Mutations in a minibinder against an anti-sigma factor antagonist

A surface that mixes nonpolar side chains with polar groups and exposed backbone asks a binder to shield the former from water while offering hydrogen bonds to the latter. The target here, an anti-sigma factor antagonist from Pseudonocardiaceae, presented such a surface of helices and loops to the strands of a 64-residue minibinder. All structures and binding changes were predicted computationally, and none was measured in the laboratory.

Target sequence: MKVRTDDRPDAVVLGVDGEIDGLTAPRLRAAIDAAYEQLDGRPLVVDLTDVTFLGSPGLQVLLDSAREAVHHRGFETLRIVVDHTRPVVRPIELTGLDAVLTLFHSVTDALDG

Starting binder sequence: GLRLTDEQRRILESGEEGENYVFELPDDRVAIVWITPNLPYYHALLYDRKTGETRTEDIPRPPQ

Backbone model:
Amino acid sequence: MKVRTDDRPDAVVLGVDGEIDGLTAPRLRAAIDAAYEQLDGRPLVVDLTDVTFLGSPGLQVLLDSAREAVHHRGFETLRIVVDHTRPVVRPIELTGLDAVLTLFHSVTDALDG
Amino acid sequence: GLRLTDEQRRILESGEEGENYVFELPDDRVAIVWITPNLPYYHALLYDRKTGETRTEDIPRPPQ
């Protein structure tokens, strides 16, 4: 799993590729926490378009980070980009977790939102 | 804790390591269970659709 930070004038975008599972989820959490310290009023976008697997430990990180942003930091929740045609989004949609996560189809859509 | 049915447990016991499995639970709840590679438990994320609450639980695997 690799995490790339794109520090843009209008957003901080974390691009994630590979598998998010019990071994890699802590690195994702650390990257999200670090990004929140550097937002300077910009939204945080987590781009999962290149993620090949999203296990329940990875989902837990996304849910915990989203709640912490709102409840403890007073920020907007993180914006999550997924490719809805990929199998990785299927557990989110089948379970209804898309009701508690803020999902978009592209970084462009996430920034227009 | 979380209690799986006999059928759900059989699905996990024959499932692929490193994969997710989704189970419907009573009271409009759902579990997303990840078969942890080479560990004596599964990782479960539980979601309550009525309240929006989520939590995690480690489900012990039977010894083989």

Each round made one mutation in the current lead, the best binder up to that point.

Round 1 tested Thr54Val on the binder's fourth strand, where threonine rested against target Leu63. Predicted affinity went down. Valine only grazed target Leu63, Arg67 and Leu97, and binder Asn20 lost its hydrogen bonds to the target backbone. Since valine is similar in size but lacks the hydroxyl, extra hydrophobicity alone appeared not to help.

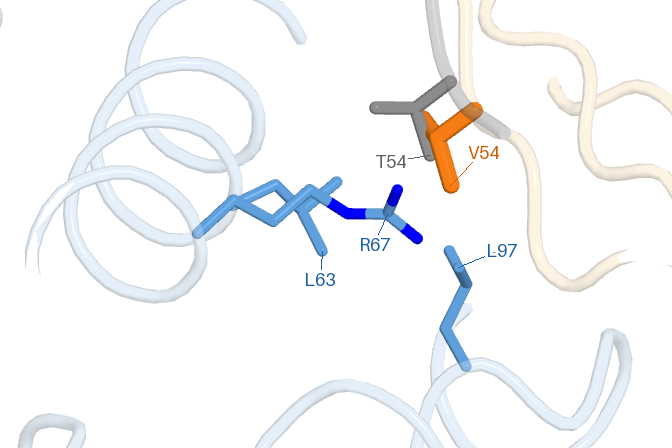
Thr54Val near target Leu63, Arg67 and Leu97, with the old side chain gray, the new one orange and target residues blue. The close-ups each come from a single predicted structure, whose polar contacts are dashed; the description keeps to bonds found in a majority of the models.

Round 2 introduced Leu45His on the third strand, where leucine lay against target Leu59 and Leu63. Modelled binding deteriorated sharply relative to the current lead. The variant could not be placed reliably, perhaps because a polar imidazole suited this nonpolar helical patch poorly.

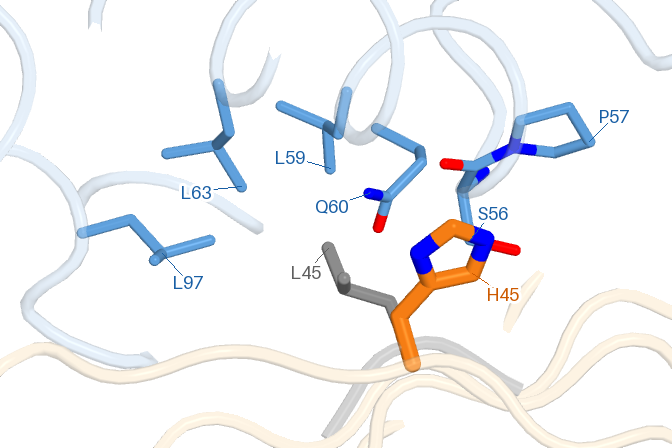
Leu45His, laid onto the earlier design's pose, near target Leu59, Gln60 and Leu63.

Round 3 returned to the threonine beside target Leu63 with Thr54Leu. Upon this mutation, the complex was predicted to form far less readily. No dependable arrangement emerged. Leucine is longer than threonine and lacks the beta branching that favors strands, and either difference may have mattered.

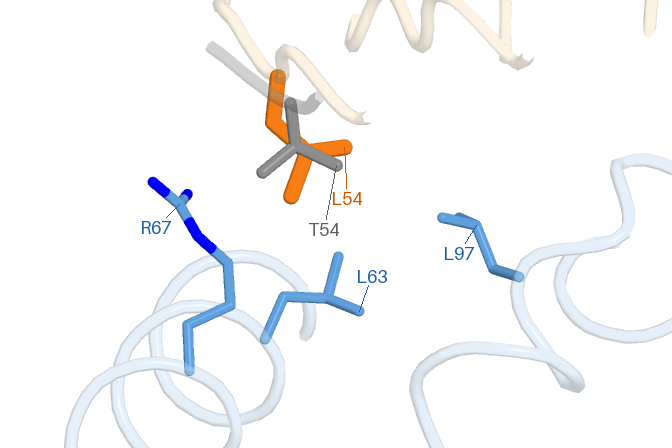
Thr54Leu near target Leu63, Arg67 and Leu97.

In round 4, Glu19Lys reversed the charge of a first-strand residue that only brushed target Phe53. The prediction suggested a binder about as potent as the current lead, which was retained. Lysine made the same marginal contact, so charge probably mattered little there.

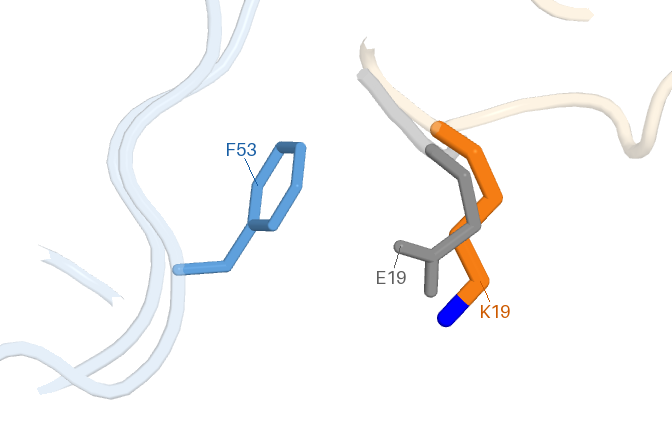
Glu19Lys beside target Phe53.

Round 5 examined Arg49Leu in a binder loop, where arginine leaned on target Thr95 and hydrogen-bonded to the backbone of target Leu94 and Thr95. The mutation was expected to lower affinity greatly. No trustworthy complex was obtained, plausibly because a leucine side chain cannot donate hydrogen bonds to the carbonyls at a helix end.

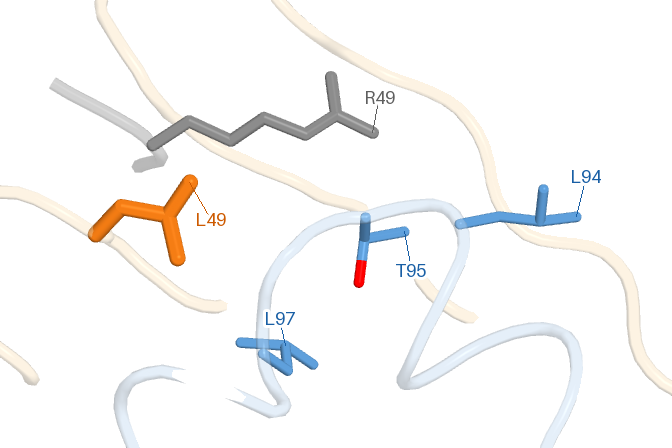
Arg49Leu near target Leu94, Thr95 and Leu97.

Round 6 applied Val22Leu to a first-strand residue in faint contact with target Thr95. Predicted affinity fell steeply. The binding geometry became uncertain, leaving no contacts to explain the loss, although extra bulk or lost beta branching may have contributed.

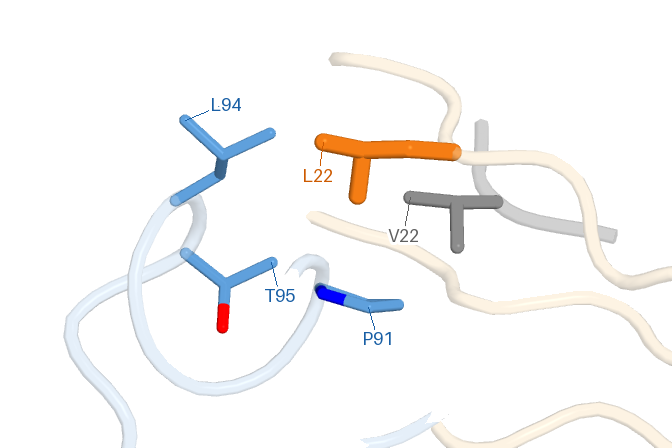
Val22Leu near target Pro91, Leu94 and Thr95.

Round 7 tested Val30Tyr on the second strand, where valine sat against target Thr95. Computed binding improved, and the variant became the current lead. Tyrosine kept that contact, while binder Val22 gained target Pro91 and Leu94, and binder Ile32 also reached Pro91. The larger ring may have encouraged broader nonpolar packing, outweighing the loss of binder Asn20's contacts with target Phe53, Leu54 and Ser56.

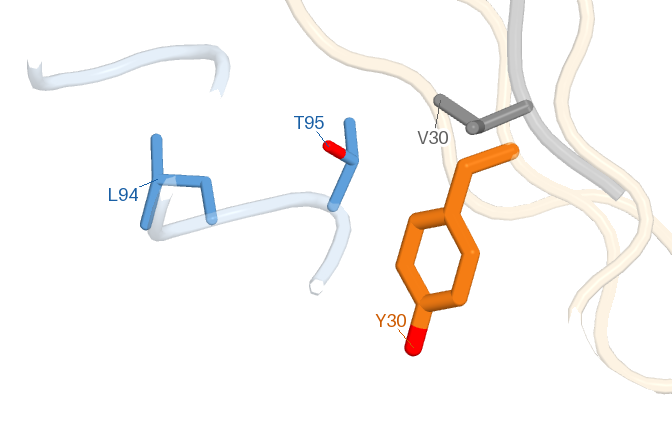
Val30Tyr near target Leu94 and Thr95.

In round 8, Asn20Gln lengthened a first-strand residue that by then hydrogen-bonded to target Arg90 and touched Pro91. With this change, the modelled complex formed more readily, and the mutation was carried forward. Glutamine bonded instead to the backbone of target Val88, and the backbone of binder Arg55 gained a hydrogen bond to target Gln60. The added methylene probably gave the amide useful reach.

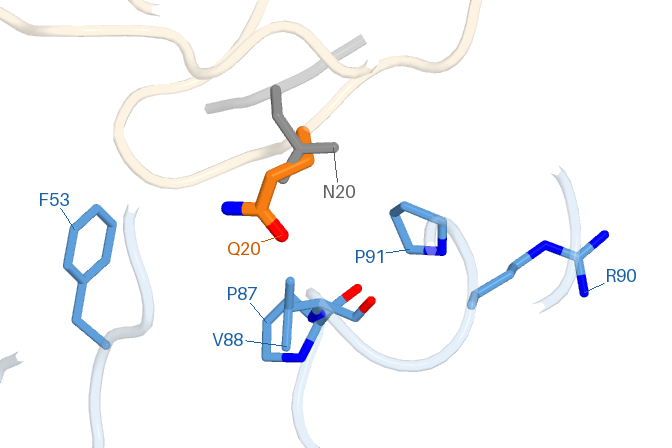
Asn20Gln near target Val88, Arg90 and Pro91.

Round 9 introduced Tyr47Val on the third strand, where the ring covered target Thr95 and Leu97. The mutation was predicted to render the binder much less potent. Valine still touched both residues, but binder Leu45 lost target Gln60 and Leu63, and binder Val22 lost target Thr95. Tyrosine's bulk may therefore have helped seat the surrounding sheet.

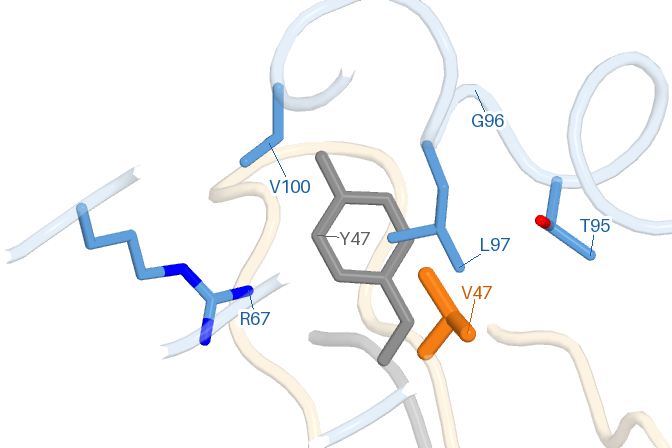
Tyr47Val near target Thr95, Leu97 and Val100.

Round 10 used Gln20Ser to shorten the side chain bonded to the backbone of target Val88. This was expected to reduce affinity substantially. Serine merely skimmed target Pro91, and binder Leu45, Thr54 and Arg55 lost interactions with target Gln60. As with asparagine, a shorter side chain seemed a disadvantage.

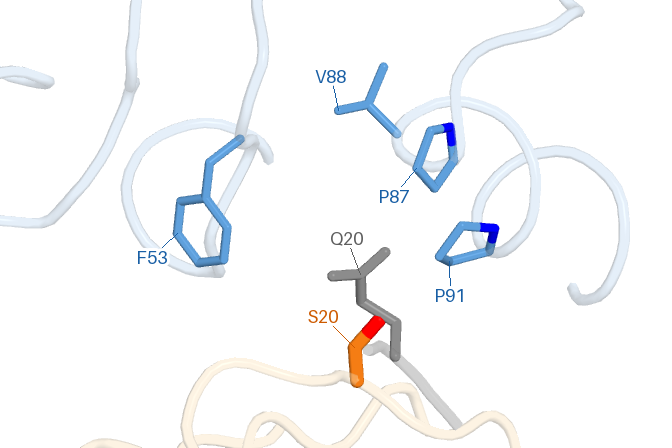
Gln20Ser near target Phe53, Val88 and Pro91.

Round 11 examined Leu45Tyr, replacing a leucine that then contacted target Leu59, Gln60 and Leu63. Computed affinity dropped far below that of the current lead. No reliable binding mode was found, possibly because the ring was too large to fit against the helix.

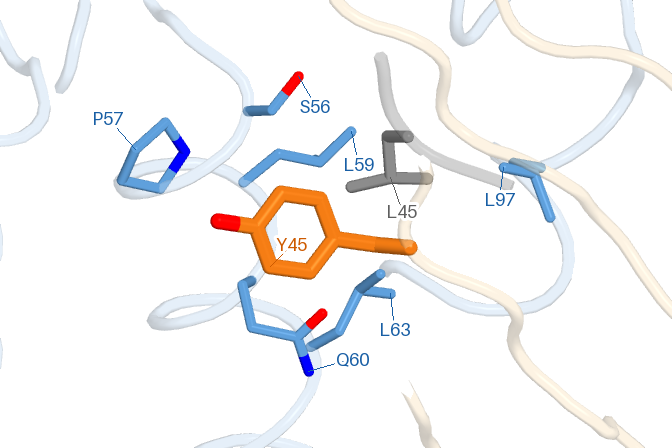
Leu45Tyr near target Leu59, Gln60 and Leu63.

In round 12, Ile32Leu moved a methyl branch in a second-strand residue nestled against target Pro91 and Thr95. Predicted binding worsened greatly. Leucine kept Pro91 but lost Thr95. Because the two side chains are isomers, shape or strand preference was a likelier cause than hydrophobicity.

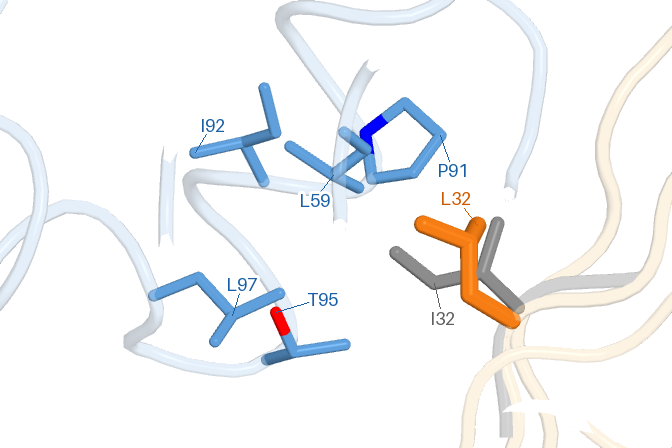
Ile32Leu near target Pro91, Ile92 and Thr95.

Round 13 tested Leu45Thr at the position facing target Leu59, Gln60 and Leu63. Upon substitution, the complex was predicted to form much less readily. Its arrangement could not be established. Threonine favors strands, but was probably too short and polar to cover the target's leucines.

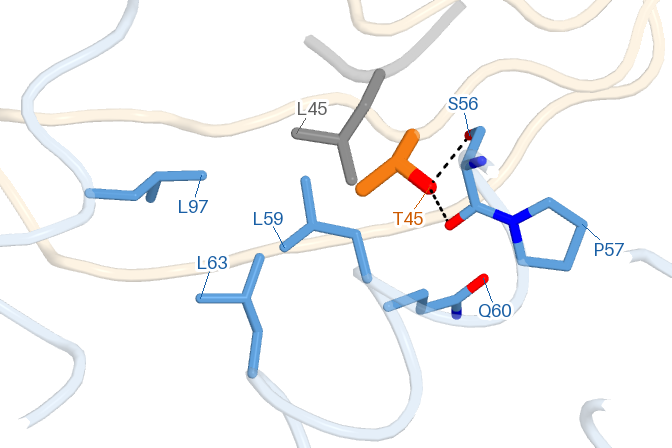
Leu45Thr near target Leu59, Gln60 and Leu63.

Round 14 placed Thr36Asp in a binder loop that had no persistent contact with the target. The prediction indicated a more potent binder, which became the current lead. Aspartate made no lasting contact either, but binder Gln20 left target Val88 to lie against Phe53 and Gly55 and bond to the Leu54 backbone, a bond that binder Trp34 gave up. The benefit seemed indirect, and the contacts did not reveal its origin.

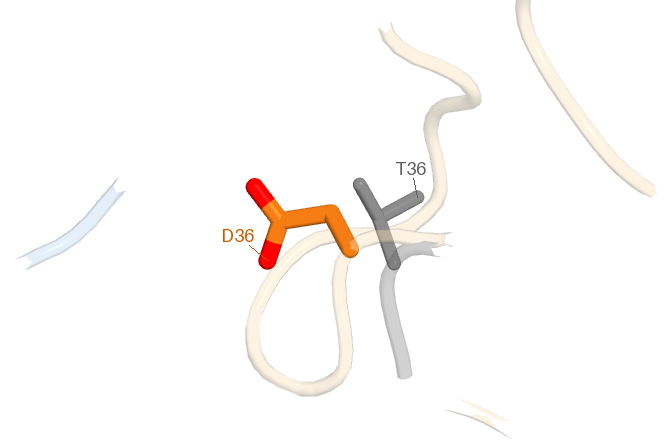
Thr36Asp, with the old binder laid onto the new pose and no target residue near enough to draw.

Round 15 introduced Thr54Ile where threonine now touched target Leu63 and Arg67 and hydrogen-bonded to the latter. The mutation was expected to leave affinity about intact, and it was not adopted. Isoleucine contacted target Leu63 and Leu97, while the bonds from binder positions 52 and 54 to target Arg67 disappeared. In this later background, a beta-branched residue longer than valine may have recovered through packing what it lost in hydrogen bonds.

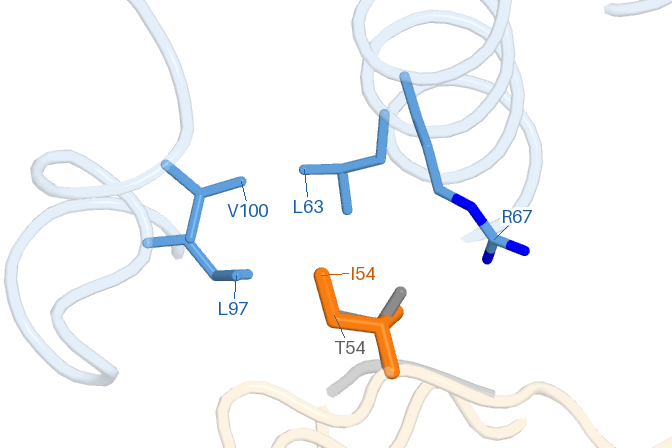
Thr54Ile near target Leu63, Arg67 and Leu97.

Round 16 examined His43Lys on the third strand, where histidine lay against target Ser56, Pro57 and Gln60 and hydrogen-bonded to Ser56 and Gln60. Predicted affinity declined. Lysine retained only the Pro57 contact and the bond from its own backbone to Ser56, and binder Thr56 lost its bond to target Gln60. A flexible amine apparently could not replace the compact polar ring.

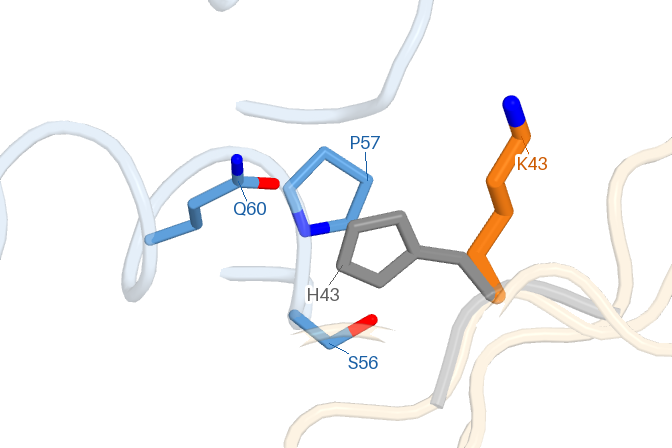
His43Lys near target Ser56, Pro57 and Gln60.

The best design overall carried Val30Tyr, Asn20Gln and Thr36Asp. It had a confidently modelled interface and was predicted to bind far better than the starting design.

Final binder sequence: GLRLTDEQRRILESGEEGEQYVFELPDDRYAIVWIDPNLPYYHALLYDRKTGETRTEDIPRPPQ

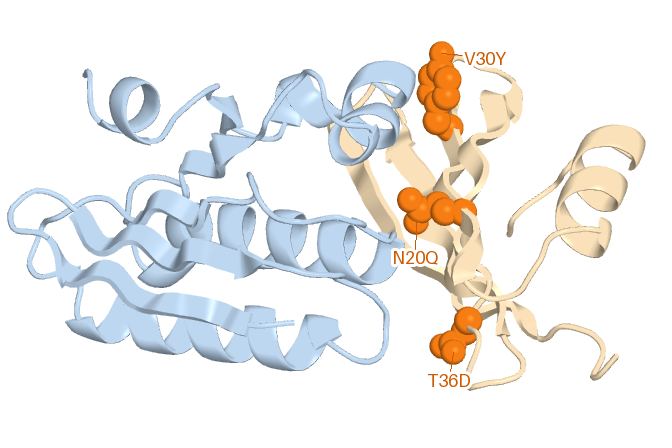
The final complex, with the target pale blue, the binder pale orange and the side chains from Asn20Gln, Val30Tyr and Thr36Asp as orange spheres.

The predictions favored a closely fitted nonpolar center. Binder Leu45 covered target Leu59 and Leu63, while binder Val22, Tyr30, Ile32 and Tyr47 together covered target Pro91, Leu94, Thr95, Leu97 and Val100. Leucine was preferred at position 45, beta-branched residues at 22 and 32, and tyrosine over valine at 30 and 47. Binder Trp34 met target Phe53 and Pro57 but was never varied.

Around that center, the predictions favored the binder's long amide at 20, histidine at 43, threonine or isoleucine at 54 and, indirectly, aspartate at 36. Arginine was preferred at 49, although its initial contacts were absent from the final interface. They argued against polar or aromatic replacements at 45, shortening 20 or 47, lysine at 43, and leucine at 22, 32, 49 or 54.